User: How can a binder grip a patch of small side chains and hydrophobic groups that is bordered by charges of both signs? The target is a glutaredoxin from Saprolegniaceae, and the design is a 91-residue minibinder.

Target: MSVYQRIQREIDTHTVMLYIKGTREAPEAGFSSQVVAVFRTLDVDFGVANLLECAELRQAIKDFSNWPTIPQIFIRGKFLGGSDTLLEMYKSGELERILGLSP

Starting binder: SADSGRPVTLAEVERVYSFIQGLLASGEIPIDSPVARRALRTIVRHLRRYLERHYPELARELDELVRAAGDDAERTYRAIKAIYEAVDALF

Modelled complex:
Amino acid sequence: MSVYQRIQREIDTHTVMLYIKGTREAPEAGFSSQVVAVFRTLDVDFGVANLLECAELRQAIKDFSNWPTIPQIFIRGKFLGGSDTLLEMYKSGELERILGLSP
Amino acid sequence: SADSGRPVTLAEVERVYSFIQGLLASGEIPIDSPVARRALRTIVRHLRRYLERHYPELARELDELVRAAGDDAERTYRAIKAIYEAVDALF
Repeated sequence: MSVYQRIQREIDTHTVMLYIKGTREAPEAGFSSQVVAVFRTLDVDFGVANLLECAELRQAIKDFSNWPTIPQIFIRGKFLGGSDTLLEMYKSGELERILGLSP
Repeated sequence: SADSGRPVTLAEVERVYSFIQGLLASGEIPIDSPVARRALRTIVRHLRRYLERHYPELARELDELVRAAGDDAERTYRAIKAIYEAVDALF
């Protein structure tokens, strides 16, 4: 399976799919940790790919999304953005609306 | 729903609490906003799961404080803060 086929499968099988530095349990401090905290705060399921474990995947996700930085967030198979976009959408309440969460 | 009910670690509770505490302290989200209220509900739920397993008397105390707070977001936040600081002081 190619790395792009892997990415496509991951984003299609997880409502929320995160490409971060570190694991779900131990994200790297900084932007990756912030992204995980957002989804933990919303109490929703999410997938994680740890880009520290695979240099090919780390480069491929940037090419796949056409976005130069990590972390990267996908929702329902579509690229949402990076950590700053995610945080602003969280603070405004838009992220909850996109995810369909009840008030 | 979240994580299918797996055990909550203290580090996971801390991550959510610290994230929200930072946003509230900086004024980036108002304490009574829908976003803050959902976050407070998440923190209560996760903190209760941790406490039930590790400090059941503190779990009962959390329940009492949250019940007394009702729909008051500020009082709910103060309850969380008091219990979290009691847990943190054990380390």

Reply: The starting design uses two helices. The first lies against target Ala37, Val38, Thr41, Leu87 and Tyr90, while the second reaches the target's acidic Asp43 and Glu96. Every structure and outcome here is computed, and none is confirmed by experiment. Each candidate is compared with the template, the best design up to that point.

User: Would A36S make the binder better?

Reply: Probably not; predicted binding looks unchanged, so the template stays. Binder position 36, in helix 2, makes no lasting contact with the target as either alanine or serine.

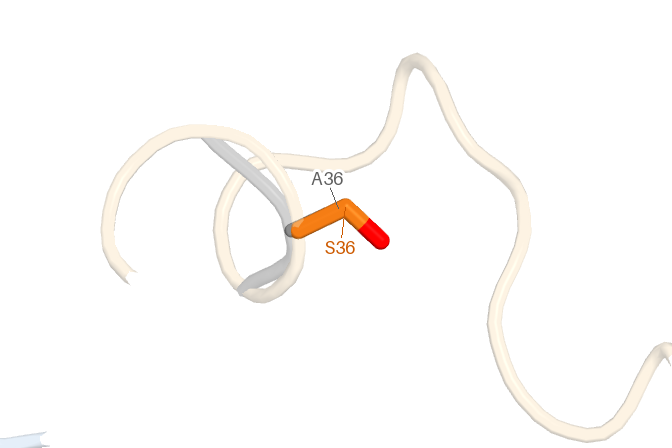
A36S has no target residue near enough to draw; close-ups show old side chains in gray, new ones in orange and target residues in blue. The close-ups each come from a single predicted structure, whose polar contacts are dashed; the text counts only contacts that most of the models share.

User: Is D3W with E28Y a gain or a loss for binding?

Reply: Seemingly a large loss in predicted binding. In the binder's loops, Asp3 and Glu28 form salt bridges with target Arg40 and Lys91. The aromatic replacements lie against those same residues and add hydrogen bonds, Trp3 to target Asp43 and the Arg40 backbone, Tyr28 to target Glu88. These may not repay the lost charge pairs, though neither substitution is tested alone.

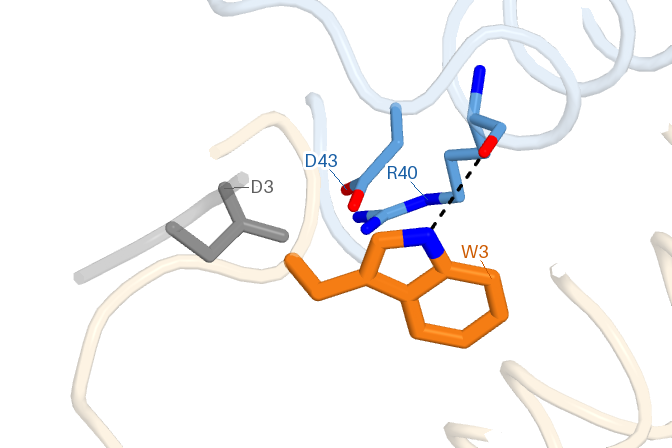
D3W beside target Arg40 and Asp43, with the old binder laid onto the new pose.

User: I'm worried F19Y might wreck binding. Should I be?

Reply: Yes, binding is predicted to worsen greatly. Binder Phe19, in helix 1, nestles among target Ala37, Val38, Thr41, Leu87 and Tyr90. The tyrosine candidate cannot be placed reliably, perhaps because its hydroxyl is costly to bury in this mostly nonpolar pocket.

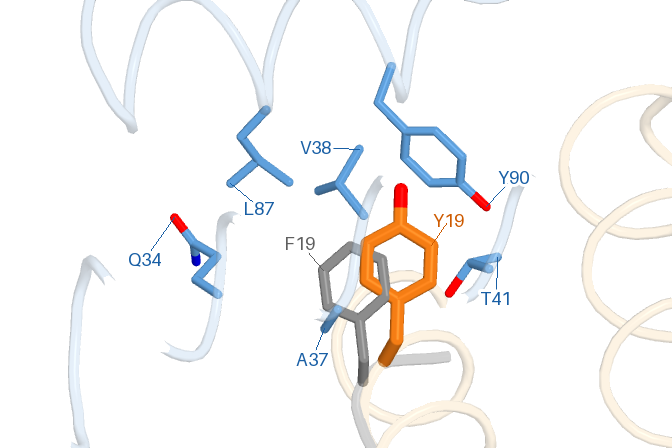
F19Y laid onto the earlier pose, among target Gln34, Ala37, Val38, Thr41, Leu87 and Tyr90.

User: Classify R15A as affinity-enhancing, affinity-reducing or neutral.

Reply: Affinity-enhancing, by prediction, and it becomes the template. In helix 1, binder Arg15 hydrogen-bonds to the backbone of target Glu25 and rests on target Pro27 and Ala37, whereas alanine only grazes Ala37. Lost contacts do not explain a gain, but a long, charged side chain may be costly to hold against that nonpolar surface.

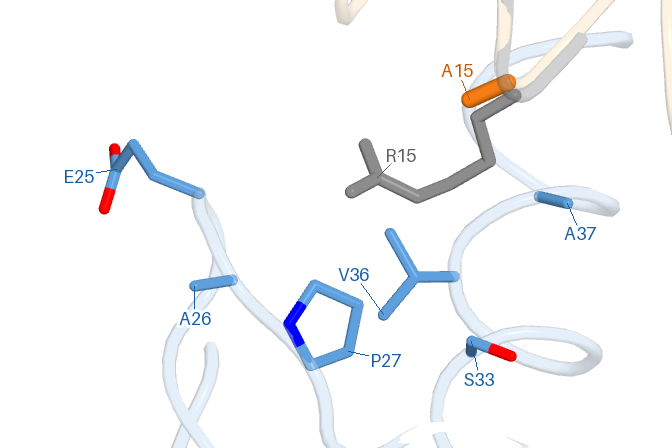
R15A with target Glu25, Ala26, Pro27, Ser33, Val36 and Ala37.

User: Would V16H, I29E and T42N together improve the binder?

Reply: Probably not; the prediction is far worse. In the template, binder Val16 lies against target Arg40 and Thr41, binder Ile29 meets target Lys91, and binder Thr42 hydrogen-bonds to the backbone of target Thr41. The candidate has no dependable pose, and the blame cannot be divided among its substitutions.

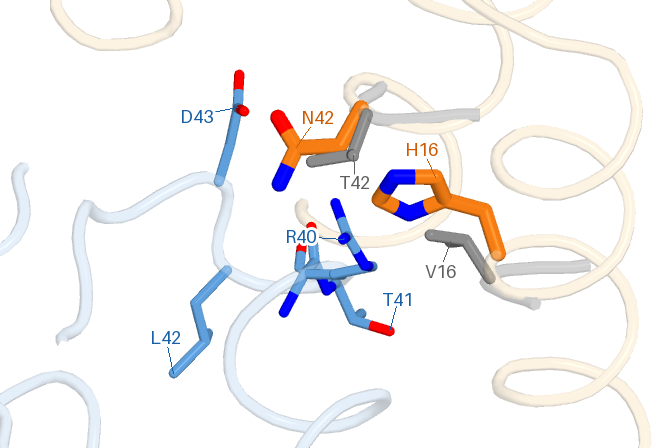
T42N and V16H laid onto the earlier pose, near target Arg40, Thr41, Leu42 and Asp43.

User: In your view, is I20T with V35H a gain or a loss?

Reply: A large predicted loss. Binder Ile20 and Val35, one on each interface helix, both touch target Tyr90. Thr20 only brushes target Thr41, while His35 meets target Glu96 and hydrogen-bonds to the Lys91 backbone. Removing nonpolar cover from the tyrosine is a plausible cost.

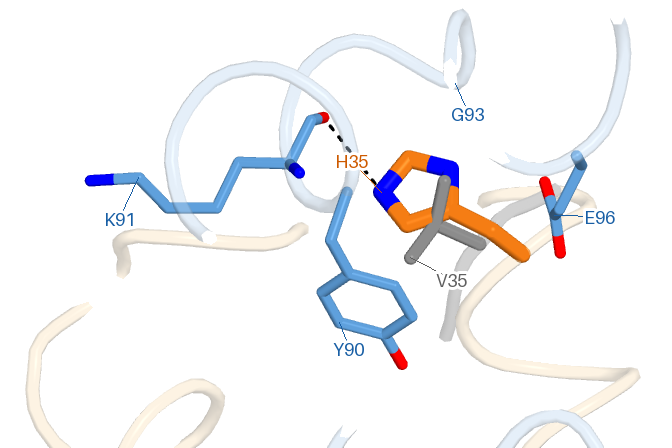
V35H with target Tyr90, Lys91, Gly93 and Glu96.

User: Should I worry that V35W with T42Y might wreck binding?

Reply: Yes, binding is expected to fall sharply. Binder Trp35 keeps target Tyr90 and also reaches Lys91, Gly93 and Glu96. Binder Tyr42 hydrogen-bonds to target Arg40 instead of the Thr41 backbone, and binder Val16 and Ile20 lose their hold on that threonine. The larger rings may disturb the close fit even as they add contacts.

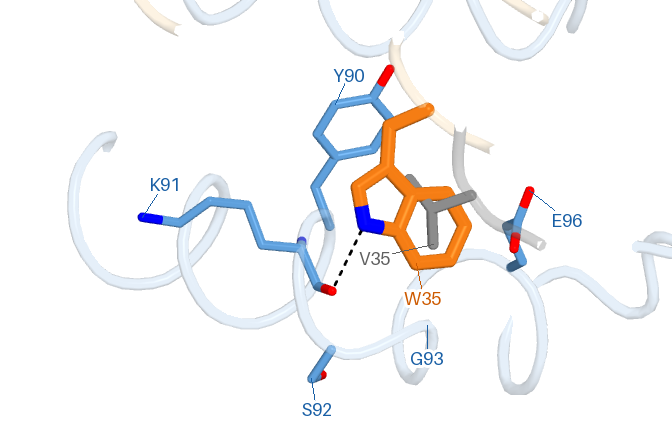
V35W with target Tyr90, Lys91, Ser92, Gly93 and Glu96.

User: How would you classify the effect of F19Q with A39G on affinity?

Reply: Strongly affinity-reducing in the prediction, with no trustworthy pose. Glutamine replaces the binder's pocket-filling ring with a polar amide. Binder Ala39 only skims target Thr41 and Tyr90, but glycine could loosen helix 2. Either might contribute.

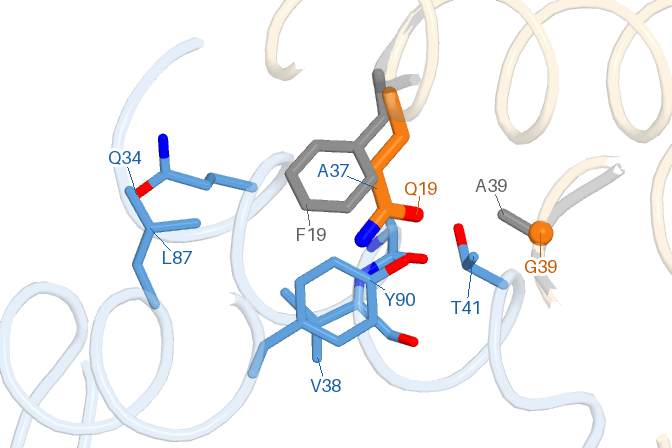
F19Q and A39G laid onto the earlier pose, with target Gln34, Ala37, Val38, Thr41, Leu87 and Tyr90.

User: Would D3Q make the binder better?

Reply: Probably not; modelled binding is about the same, and the template stays. In this template the binder's loop residue Asp3 has no stable partner, and glutamine scarcely reaches target Arg24 and Asp45, so little seems at stake.

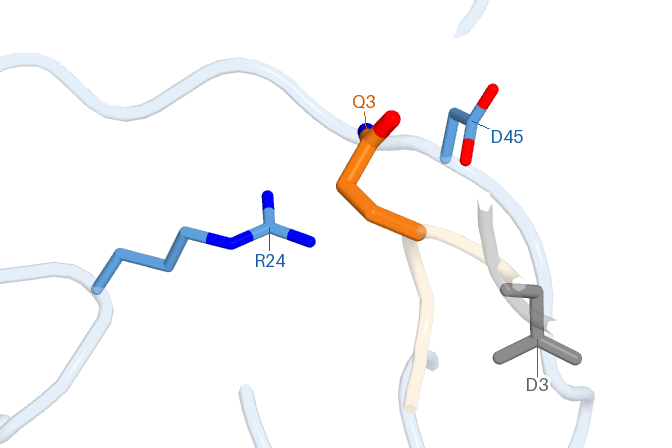
D3Q near target Arg24 and Asp45, with the old binder laid onto the new pose.

User: Is V16I with R38L a gain or a loss?

Reply: Seemingly a large loss in computed binding. Binder Ile16 keeps valine's contacts with target Arg40 and Thr41. In helix 2, binder Arg38 forms a salt bridge with target Glu96, lies along Leu101 and hydrogen-bonds to the Ser102 backbone, whereas leucine merely rests on Glu96. That points toward R38L without isolating it.

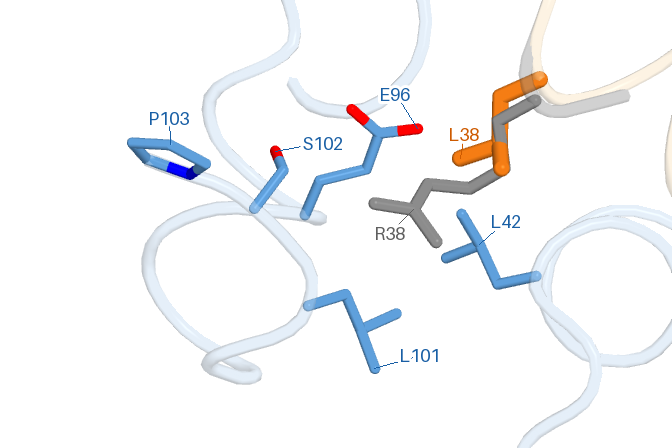
R38L with target Leu42, Glu96, Leu101, Ser102 and Pro103.

User: I'm worried about I20Y with E28Q. Should I be?

Reply: No, the pair is predicted to leave binding alone, and it is not carried forward. Binder Tyr20 gives up isoleucine's contacts with target Thr41 and Tyr90. Binder Gln28 stays against target Lys91, with a hydrogen bond replacing the salt bridge. Neither original side chain appears indispensable.

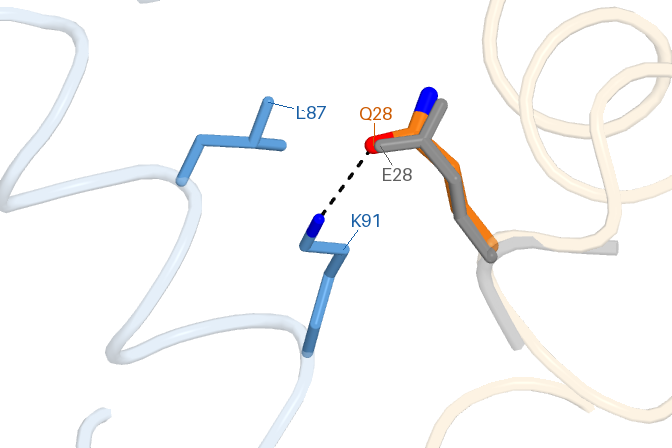
E28Q with target Leu87 and Lys91.

User: Classify F19T as enhancing, reducing or neutral for affinity.

Reply: Reducing, by a large predicted margin. Binder Thr19 hardly reaches target Ala37 and Thr41, and loses the ring's contacts with target Val38, Leu87 and Tyr90. It is probably too short to fill the pocket.

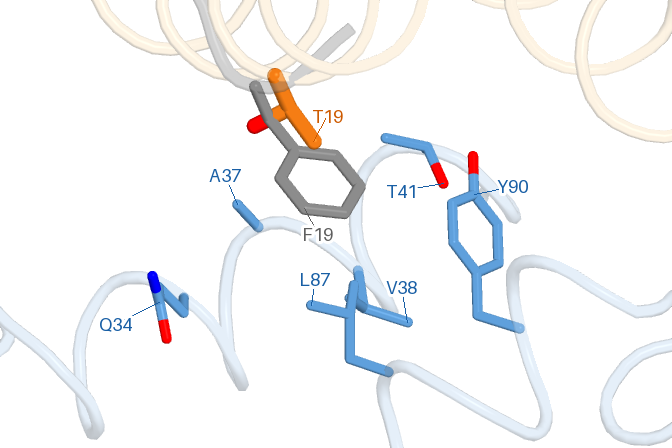
F19T among target Gln34, Ala37, Val38, Thr41, Leu87 and Tyr90.

User: Would A36S with H46K make the binder better?

Reply: Probably, yes; predicted binding improves, and both enter the template. In helix 2, binder His46 only brushes target Arg40 and Asp43, while the longer, reliably positive lysine forms a salt bridge with Asp43. Binder Ser36 still has no steady contact and is neutral alone in the starting design, so H46K is the likelier cause.

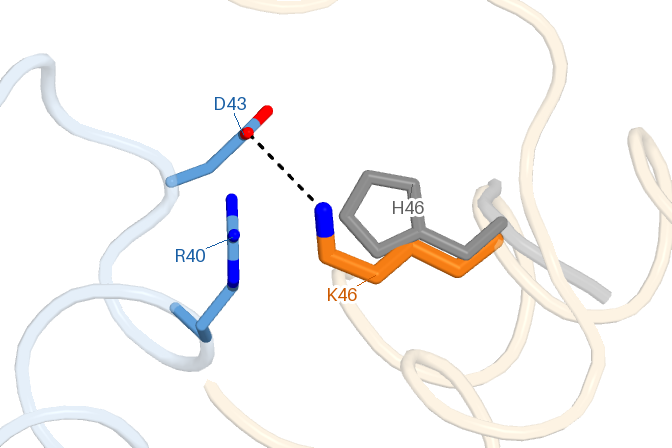
H46K with target Arg40 and Asp43.

User: Do you read A15F with R38E as a gain or a loss?

Reply: A large predicted loss, without a reliable pose. Binder Glu38 would put a negative charge where arginine pairs with target Glu96, so repulsion is plausible. Binder Phe15 adds bulk where alanine grazes target Ala37, and its share is unknown.

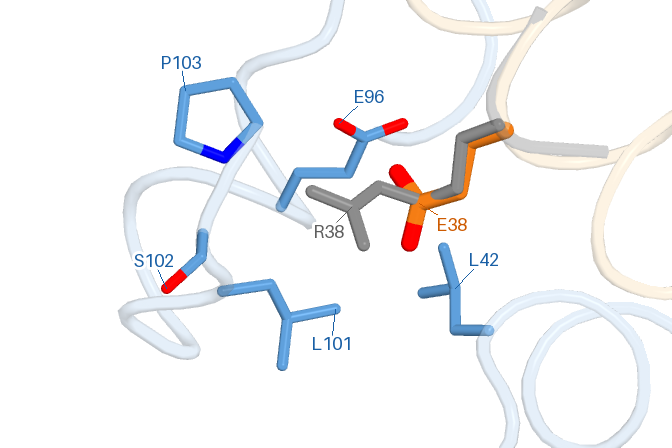
R38E laid onto the earlier pose, near target Leu42, Glu96, Leu101, Ser102 and Pro103.

User: Should I worry about F19Y on the current template?

Reply: Yes, binding is again predicted to be far worse. This time binder Tyr19 sits against target Ala37, Val38, Leu87 and Tyr90, just as phenylalanine does, although binder Leu23 loses contact with target Leu87. The contacts explain little, but the result fits a penalty for burying the hydroxyl.

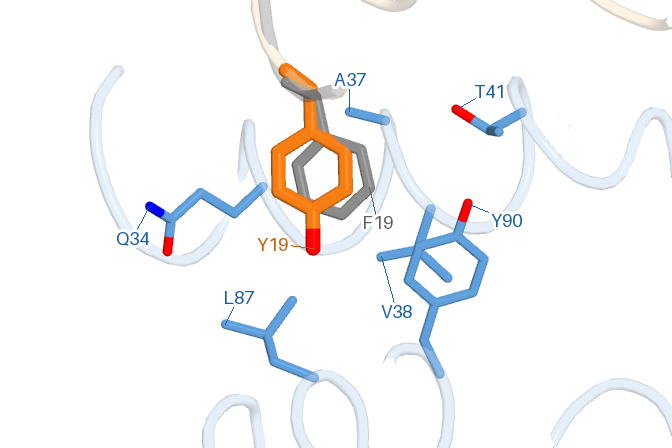
F19Y among target Gln34, Ala37, Val38, Thr41, Leu87 and Tyr90.

User: Is T42Q affinity-enhancing, affinity-reducing or neutral?

Reply: Strongly affinity-reducing, as modelled. Binder Thr42, in helix 2, fits against target Thr41 and hydrogen-bonds to its backbone. Glutamine loses that bond and only skims target Thr41 and Asp43. Polarity alone seems insufficient, as the site probably needs a hydroxyl held at short range.

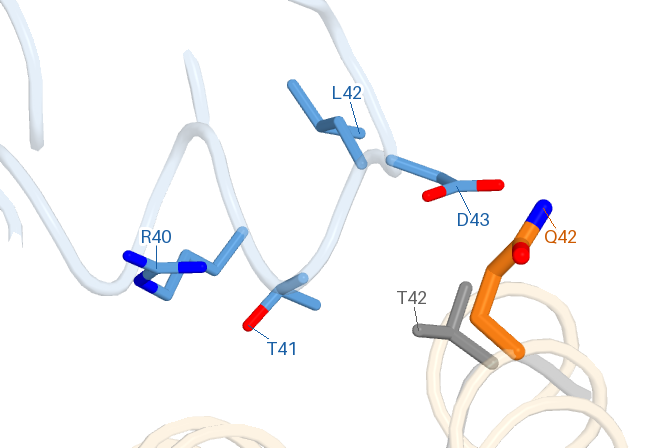
T42Q with target Arg40, Thr41, Leu42 and Asp43.

User: Would A15L, I20V and E85R together make the binder better?

Reply: Probably, yes; binding is predicted to improve, and this candidate becomes the template. Binder Leu15 covers target Ser33, Val36 and Ala37, a surface alanine scarcely reaches. Binder Val20 retreats from target Tyr90 and only grazes Thr41, while position 85, in helix 4, has no steady contact before or after. Elsewhere, binder Arg6 pairs with target Glu25, and binder Phe19 regains contact with target Thr41. Leucine's nonpolar packing is an attractive explanation, but no candidate isolates it.

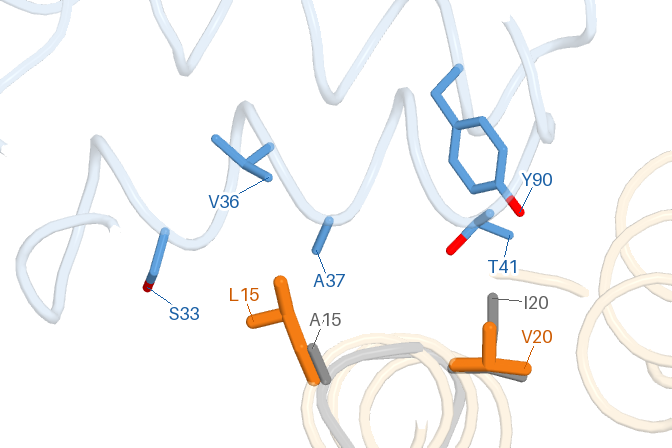
A15L and I20V with target Ser33, Val36, Ala37, Thr41 and Tyr90.

User: Is the combination of S1K, D3W and T42L a gain or a loss?

Reply: Seemingly a large loss in predicted binding. In this template, binder Ser1 hydrogen-bonds to target Asp45 and binder Asp3 pairs with target Arg40, and both links disappear. Leucine at binder position 42 touches target Leu42 and Asp43 but lacks the hydroxyl that bonds to the target's Thr41 backbone. That echoes T42Q, though the loop substitutions may also matter.

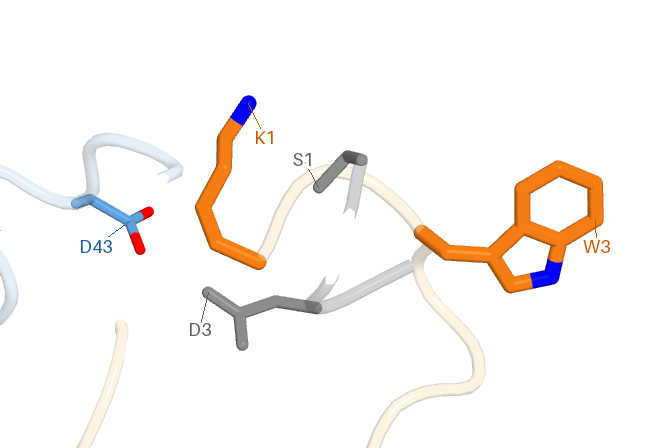
D3W and S1K near target Asp43, with the old binder laid onto the new pose.

User: Which design comes out best overall?

Reply: The one carrying R15L, I20V, A36S, H46K and E85R relative to the start. It is predicted to bind far better than the starting design, with a confidently modelled interface.

Final binder: SADSGRPVTLAEVELVYSFVQGLLASGEIPIDSPVSRRALRTIVRKLRRYLERHYPELARELDELVRAAGDDAERTYRAIKAIYRAVDALF

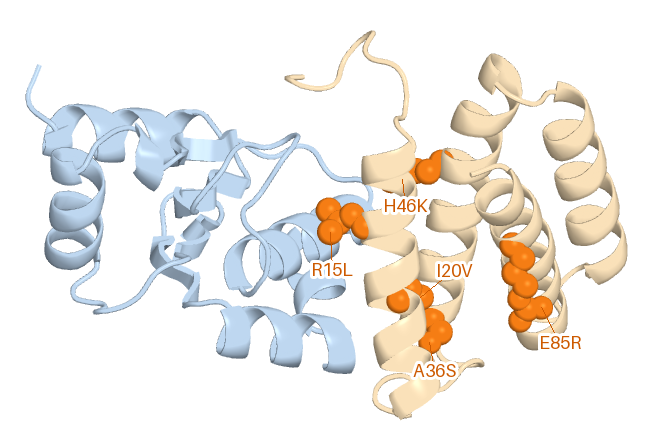
The whole final complex, with the target in pale blue, the binder in pale orange and side chains that differ from the start as orange spheres.

User: What does this target want from a binder?

Reply: The predictions favor phenylalanine at binder position 19, filling the pocket between target Ala37, Val38, Leu87 and Tyr90, and threonine at binder position 42, bonded to the backbone of target Thr41. Single substitutions support both. Around them, the best design has aliphatic side chains at binder positions 15, 16, 23 and 35, with alanine favored over arginine at 15 and leucine possibly better still.

At the rim, the predictions favor complementary charges: binder Arg38 against target Glu96, and binder Arg45 and Lys46 against target Asp43. Binder positions 3, 20, 28 and 36 tolerate some change. The substitutions to avoid are polar or smaller residues at binder position 19, longer ones at 42 and, on the weaker evidence of combined substitutions, rings at 35 or loss of the positive charge at 38.